Side-chain choices for a minibinder against tRNA-specific adenosine deaminase

This site on tRNA-specific adenosine deaminase mixes exposed hydrophobic side chains with acidic ones, along a helix and a neighbouring loop and strand. A binder has to cover the nonpolar surface while leaving the carboxylates either water or a polar partner.

Target sequence: MNGSELDHFYMQLAMEEAEKAAAKGEVPIGAVIVRDGEVIARAHNLRETTQNAVTHAELLAIQEACQKLGSWRLENTQLYVTLEPCPMCAGAILQSRIPRVIYGARDVKAGSVDSLYRLLNDERFNHQCDVTENVLAEECGQLLTNFFRALRENKKKKKRESLL

Starting minibinder, 88 residues: MTKKEKLQKLKEEAEIADEEIKPILQKLFKLADSAIEVENSKKSSKKMKKYVVRFFRDDVVGPYLKEKDDKELKDILEKMLDIVTAEN

The predicted pose of the binder on its target:
């Protein structure tokens, strides 16, 4: 089992955020930011809700944390996210100087930490992160599987009901 | 009984709960288990153990107690809180 007991607790909080996203019809991705053991930001995917391509869980959590601390630097923090960050969010992580990132499921299609790219460990950047992968990975992945299964079933139901 | 054992007994009691509230209970039981595991951990500081328990009470369960009108849900959540927040 990857990650400490604390990592599991915070990842389960991120999963709760992901479920809030699913309840809104959003892809179930959630994030929390922790500093000195305290949760300072919680967010989930809001792309469909806001019609804004950049309202990913990680980016929204980073914005909230910066506002709370009054700083663009998120030193001494840990970011927990249920799905491997995409290129945009990996860039935001680097820009905010987050020192540690914990993610749940891999994203083979867009993941930029361990899948398509390794952006958080590239020594050419002026910042690198400690990365802990696969914390509650199966559970985080199951949220996505359940969401897309439910979305597919809802489309079938609407198609049947509209056959007039 | 340990907190884990008390929580397991409450999970068994909750199996007969209304199907509508079971998904919420499943989530909260997993978080309660995780909070107890942090409390029992040799790797976590005393400060962090206290924070996790308070966060579970105030920020995880608290909103459900304030927002939901389901009496059965609230009764089970109060028992869950009593278990997780008990002093050892």

All structures and binding outcomes here are computed predictions, and none comes from an experiment.

The starting binder lays its second and third helices over the target's Leu6, Phe9 and Leu13, with the target's Glu5, Glu19 and Glu38 around them. Each variant makes one substitution in the binder and is compared with the baseline, meaning the best design so far.

Variant 1. With lysine in place of Val38, predicted affinity falls. The valine, on the second helix, rests against the target's Glu5 and Leu6, whereas the lysine variant has no reliable docked position. Lysine could in principle pair with the glutamate, but losing a compact nonpolar contact probably matters more.

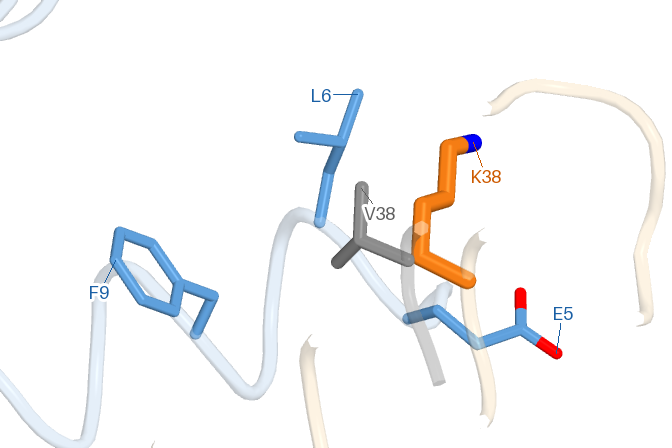
Lysine (orange) in place of Val38 (gray), overlaid on the baseline pose, with the target's Glu5, Leu6 and Phe9 in blue. These views use one predicted model apiece and draw its polar contacts as dashes; only those that persist from model to model count as bonds in the text.

Variant 2. Tryptophan in place of Val52 reduces predicted binding. From the third helix, the valine touches the target's Phe9. With tryptophan the binder cannot be placed confidently, which suggests that the indole is too large for this space.

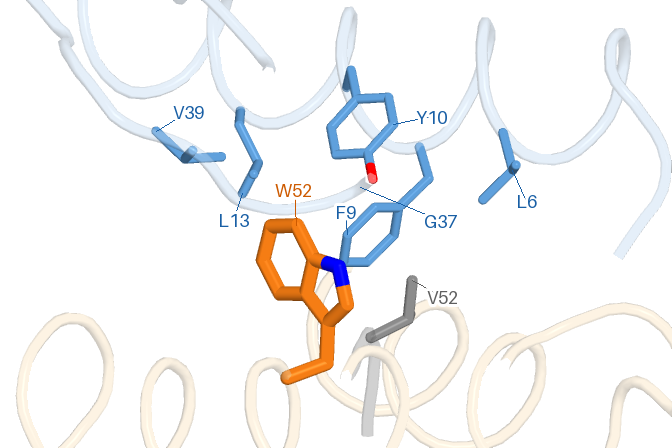
Tryptophan in place of Val52, with the target's Leu6, Phe9, Tyr10 and Leu13.

Variant 3. Tryptophan in place of Val38 gives lower predicted affinity. Valine's fit against the target's Glu5 and Leu6 gives way to an uncertain pose. Since both a charged and an aromatic replacement are inferior, size is a plausible common cause.

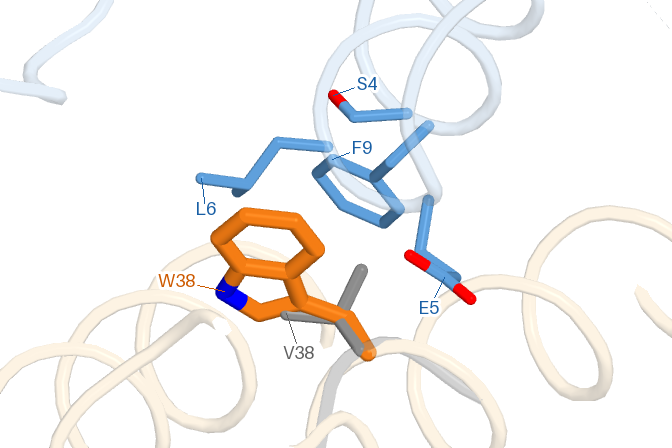
Tryptophan in place of Val38, overlaid on the baseline pose beside the target's Ser4, Glu5, Leu6 and Phe9.

Variant 4. With isoleucine in place of Phe55, predicted affinity rises sharply. The phenylalanine, on the third helix, reaches the target's Phe9, Leu13 and Val39. Isoleucine touches only Phe9, and the binder's Tyr51 also loses its hydrogen bond to the target's Val39 backbone. These losses do not explain the gain, though a smaller side chain may let the helix settle more comfortably. Ile55 joins the baseline.

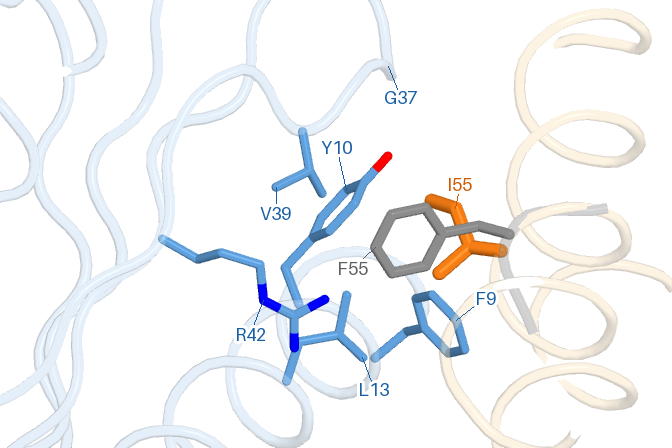
Isoleucine in place of Phe55, with the target's Phe9, Leu13 and Val39.

Variant 5. Isoleucine in place of Ser34 greatly reduces predicted binding. The serine sits on the second helix directly against the target's Phe9, and no dependable complex emerges without it. A hydrophobic group seems a natural neighbour for that ring, but there may be no room for a branched one.

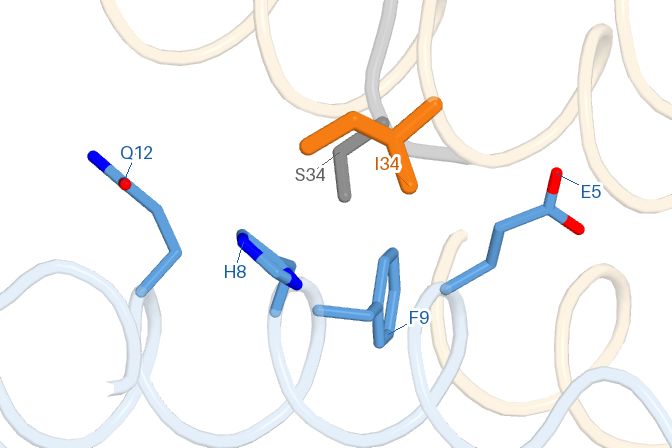
Isoleucine in place of Ser34, with the target's Glu5, His8, Phe9 and Gln12.

Variant 6. Leucine in place of Met48 is far inferior by the score. The third-helix methionine spans the target's Leu6 and loop residues Asp36 and Gly37, while the leucine variant's placement is uncertain. A flexible, unbranched chain presumably follows this surface more easily.

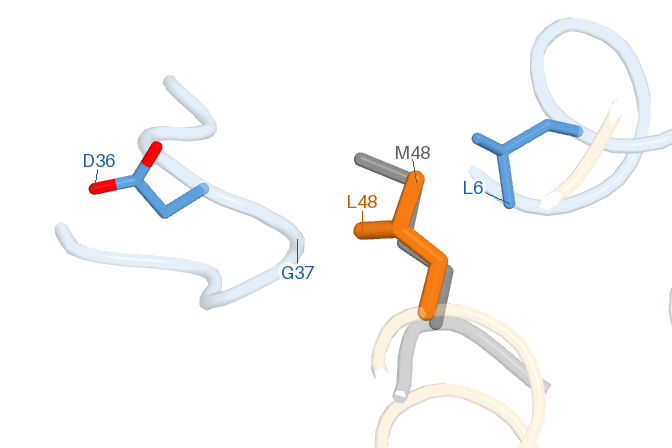
Leucine in place of Met48, with the target's Leu6, Asp36 and Gly37.

Variant 7. Phenylalanine in place of Ser44 improves predicted binding. In the loop between the two contacting helices, serine only grazes the target's Leu6. The ring lies against both that leucine and the target's Ser4, probably burying more nonpolar surface. Nearby changes may contribute too: the target's Glu5 trades its contacts with the binder's Ser41 for a salt bridge with the binder's Lys43, and the binder's Ser34 gains a hydrogen bond to the target's Gln12. Phe44 is carried forward.

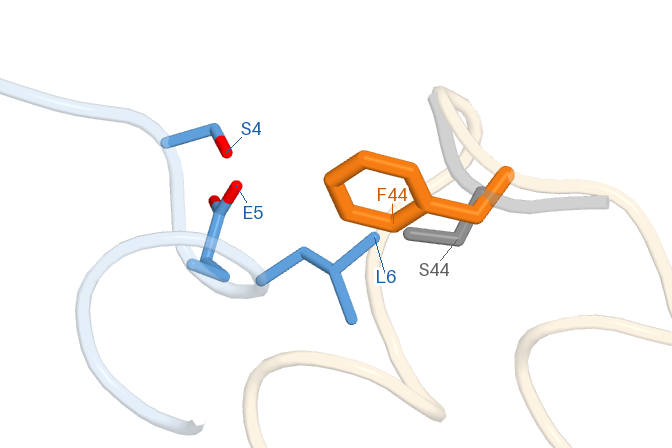
Phenylalanine in place of Ser44, with the target's Ser4, Glu5 and Leu6.

Variant 8. With tyrosine in place of Ser34, predicted affinity is much lower. Serine hydrogen bonds to the target's Gln12 and Phe9 backbone. Tyrosine makes neither bond, although it touches the target's His8, Phe9, Gln12 and Leu136, and the binder's Leu31 now reaches the target's Leu13. Broader contact apparently cannot replace a small, well-placed hydroxyl.

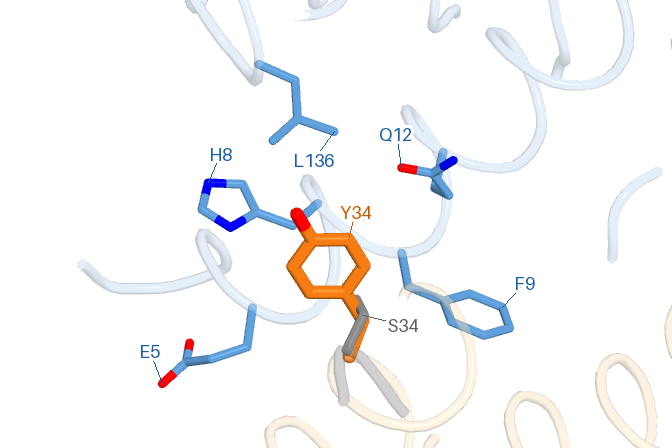
Tyrosine in place of Ser34, with the target's His8, Phe9, Gln12 and Leu136.

Variant 9. Leucine in place of Ala35 makes predicted affinity fall steeply. This second-helix alanine meets the target's Phe9 with just a methyl group, and the leucine variant yields no trustworthy pose. The added bulk likely holds the helix away from the ring.

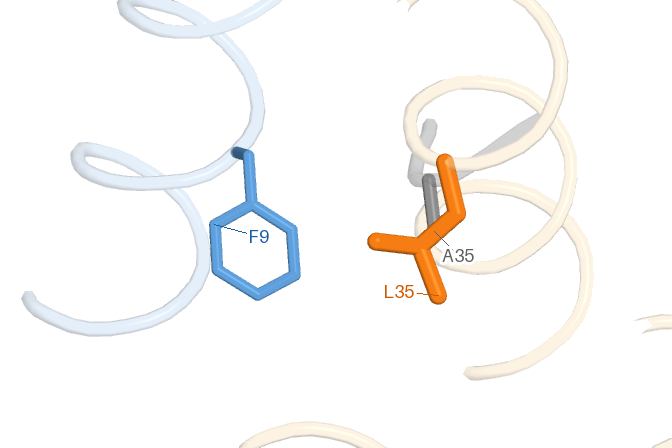
Leucine in place of Ala35, with the target's Phe9.

Variant 10. With aspartate in place of Lys43, predicted binding is strongly reduced. The loop lysine forms a salt bridge with the target's Glu5, and reversing its charge leaves the docking unresolved. Both the lost pairing and repulsion between carboxylates could be responsible.

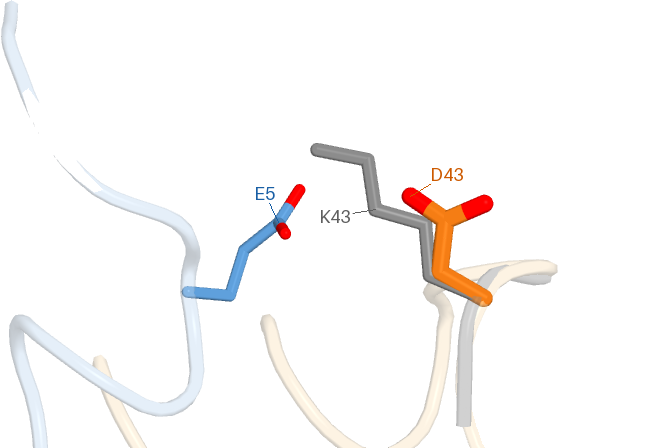
Aspartate in place of Lys43, with the target's Glu5.

Variant 11. Glycine in place of Lys43 is also far inferior by the score. Again the target's Glu5 loses its lysine partner and the pose is uncertain. Glycine brings no negative charge, so the missing salt bridge is the simplest explanation for both variants, though a floppier loop may add to the cost.

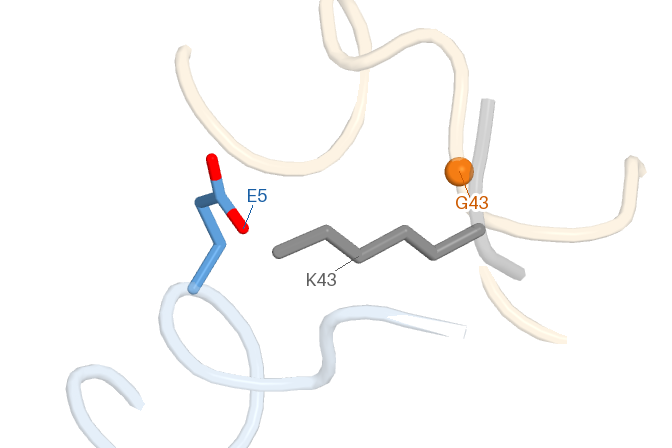
Glycine in place of Lys43, with the target's Glu5.

Variant 12. Isoleucine in place of Ser34, now on the baseline containing Phe44, again gives much lower predicted affinity. Its side chain cannot reproduce serine's hydrogen bonds to the target's Gln12 and Phe9 backbone, and no convincing complex results. Every variant at this position is consistent with a tight, polar niche.

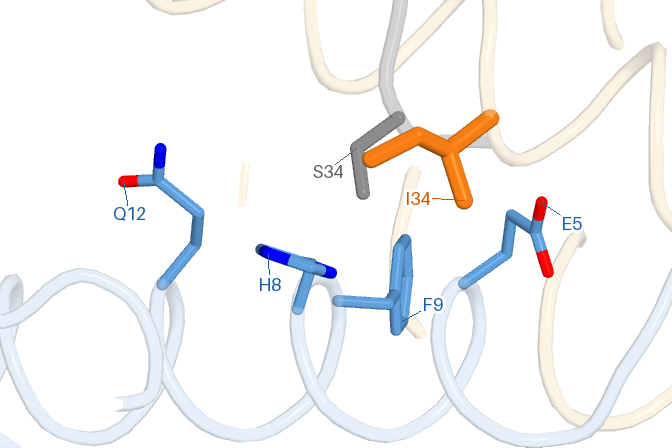
Isoleucine in place of Ser34, beside the target's Glu5, His8, Phe9 and Gln12.

Variant 13. With aspartate in place of Glu37, predicted affinity is higher. The second-helix glutamate hardly meets the target's Glu5, whereas aspartate sits against it. Closer contact between two acids does not readily explain a gain, but with the charge unchanged, the shorter chain may simply fit better. Asp37 enters the baseline.

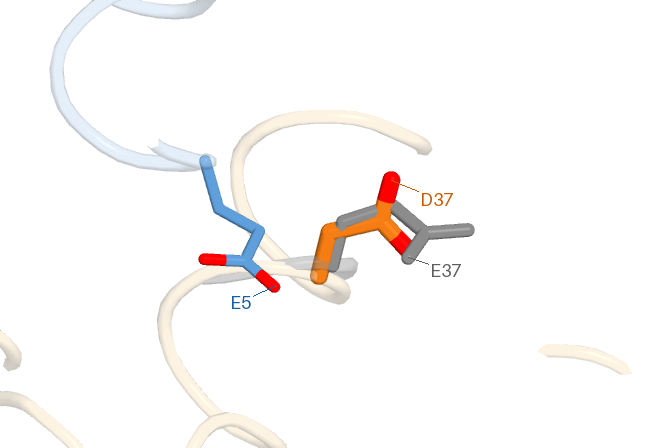
Aspartate in place of Glu37, with the target's Glu5.

Variant 14. Leucine in place of Ile55 reduces predicted binding. Both isomers touch the target's Phe9, and with leucine the binder's Tyr51 regains its hydrogen bond to the target's Val39 backbone. That bond accompanies both phenylalanine and leucine here, and both are inferior to isoleucine, so the beta-branched shape may count for more.

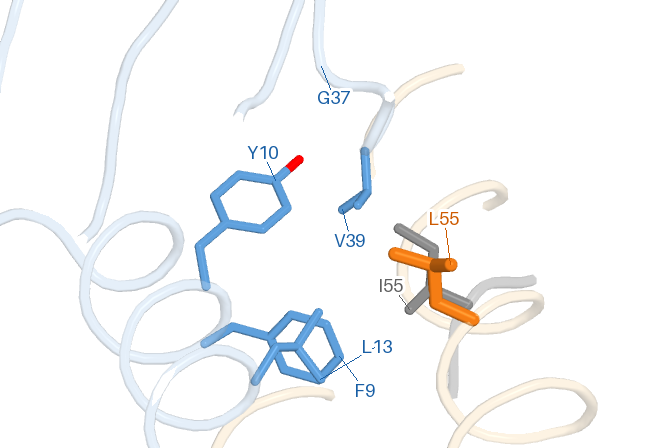
Leucine in place of Ile55, with the target's Phe9, Leu13 and Val39.

Variant 15. With histidine in place of Lys30, predicted affinity falls sharply. Either side chain, on the second helix, only brushes the target's Gln12, so the contacts leave this result unexplained. One possibility is that lysine's positive charge helps at a distance against an acidic surface.

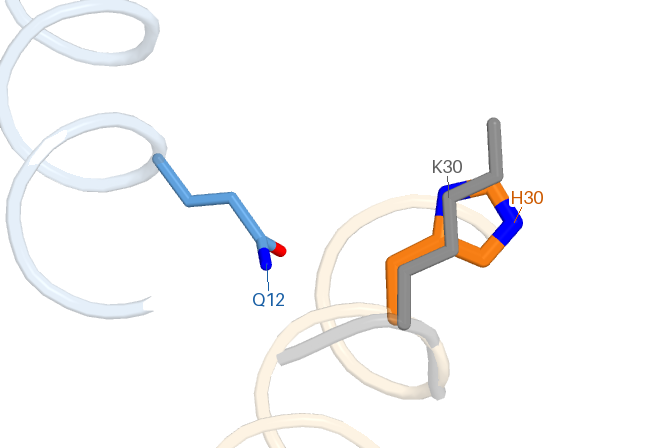
Histidine in place of Lys30, with the target's Gln12.

Variant 16. Asparagine in place of Tyr51 is superior by the score. The third-helix tyrosine leans on the target's Gly37, while asparagine hydrogen bonds to the backbone of the target's Asp36. The binder's Arg54 also gains a salt bridge with the target's Glu38. A short amide suits exposed loop backbone, and either new interaction could account for the gain. Asn51 is kept.

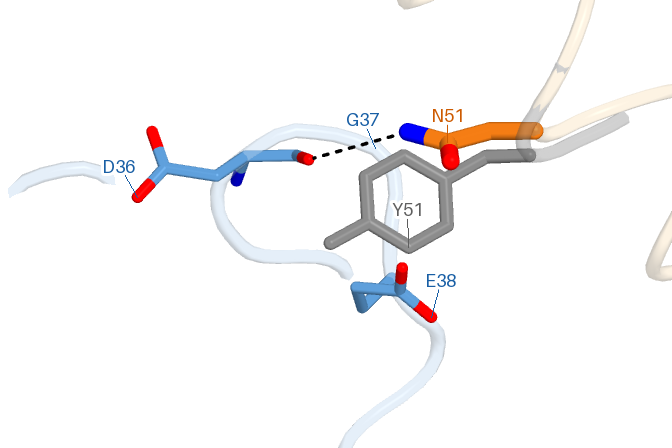
Asparagine in place of Tyr51, with the target's Asp36, Gly37 and Glu38.

The best design overall combines Asp37, Phe44, Asn51 and Ile55. Its predicted binding is greatly improved over the start, and its interface is modelled with confidence.

Final sequence: MTKKEKLQKLKEEAEIADEEIKPILQKLFKLADSAIDVENSKKFSKKMKKNVVRIFRDDVVGPYLKEKDDKELKDILEKMLDIVTAEN

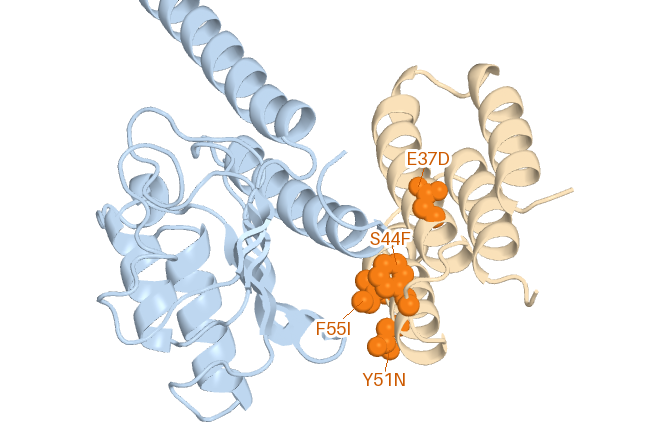
The whole final complex, with the target pale blue, the binder pale orange and the side chains that differ from the start as orange spheres.

Against this target, the predictions favor surrounding its Phe9 with modest side chains, here the binder's Leu31, Ser34, Ala35, Val52 and Ile55. Binder position 34 does best as a small hydrogen-bonding residue, positions 35, 38 and 52 as compact nonpolar ones, and position 55 as isoleucine. Flexible methionine is preferred at 48, and an aromatic ring is welcome at loop position 44, over the target's Leu6.

Around that core, the favored design pairs the binder's Lys43, Lys27 and Arg54 with the target's Glu5, Glu19 and Glu38 respectively, although only the first pairing is probed by substitution. It also has lysine at 30, the shorter acid at 37 and an amide at 51 facing the target's loop backbone. The predictions argue against adding bulk at 34, 35, 38 or 52, removing the positive charge at 30 or 43, and treating leucine as interchangeable with the binder's Met48 or Ile55.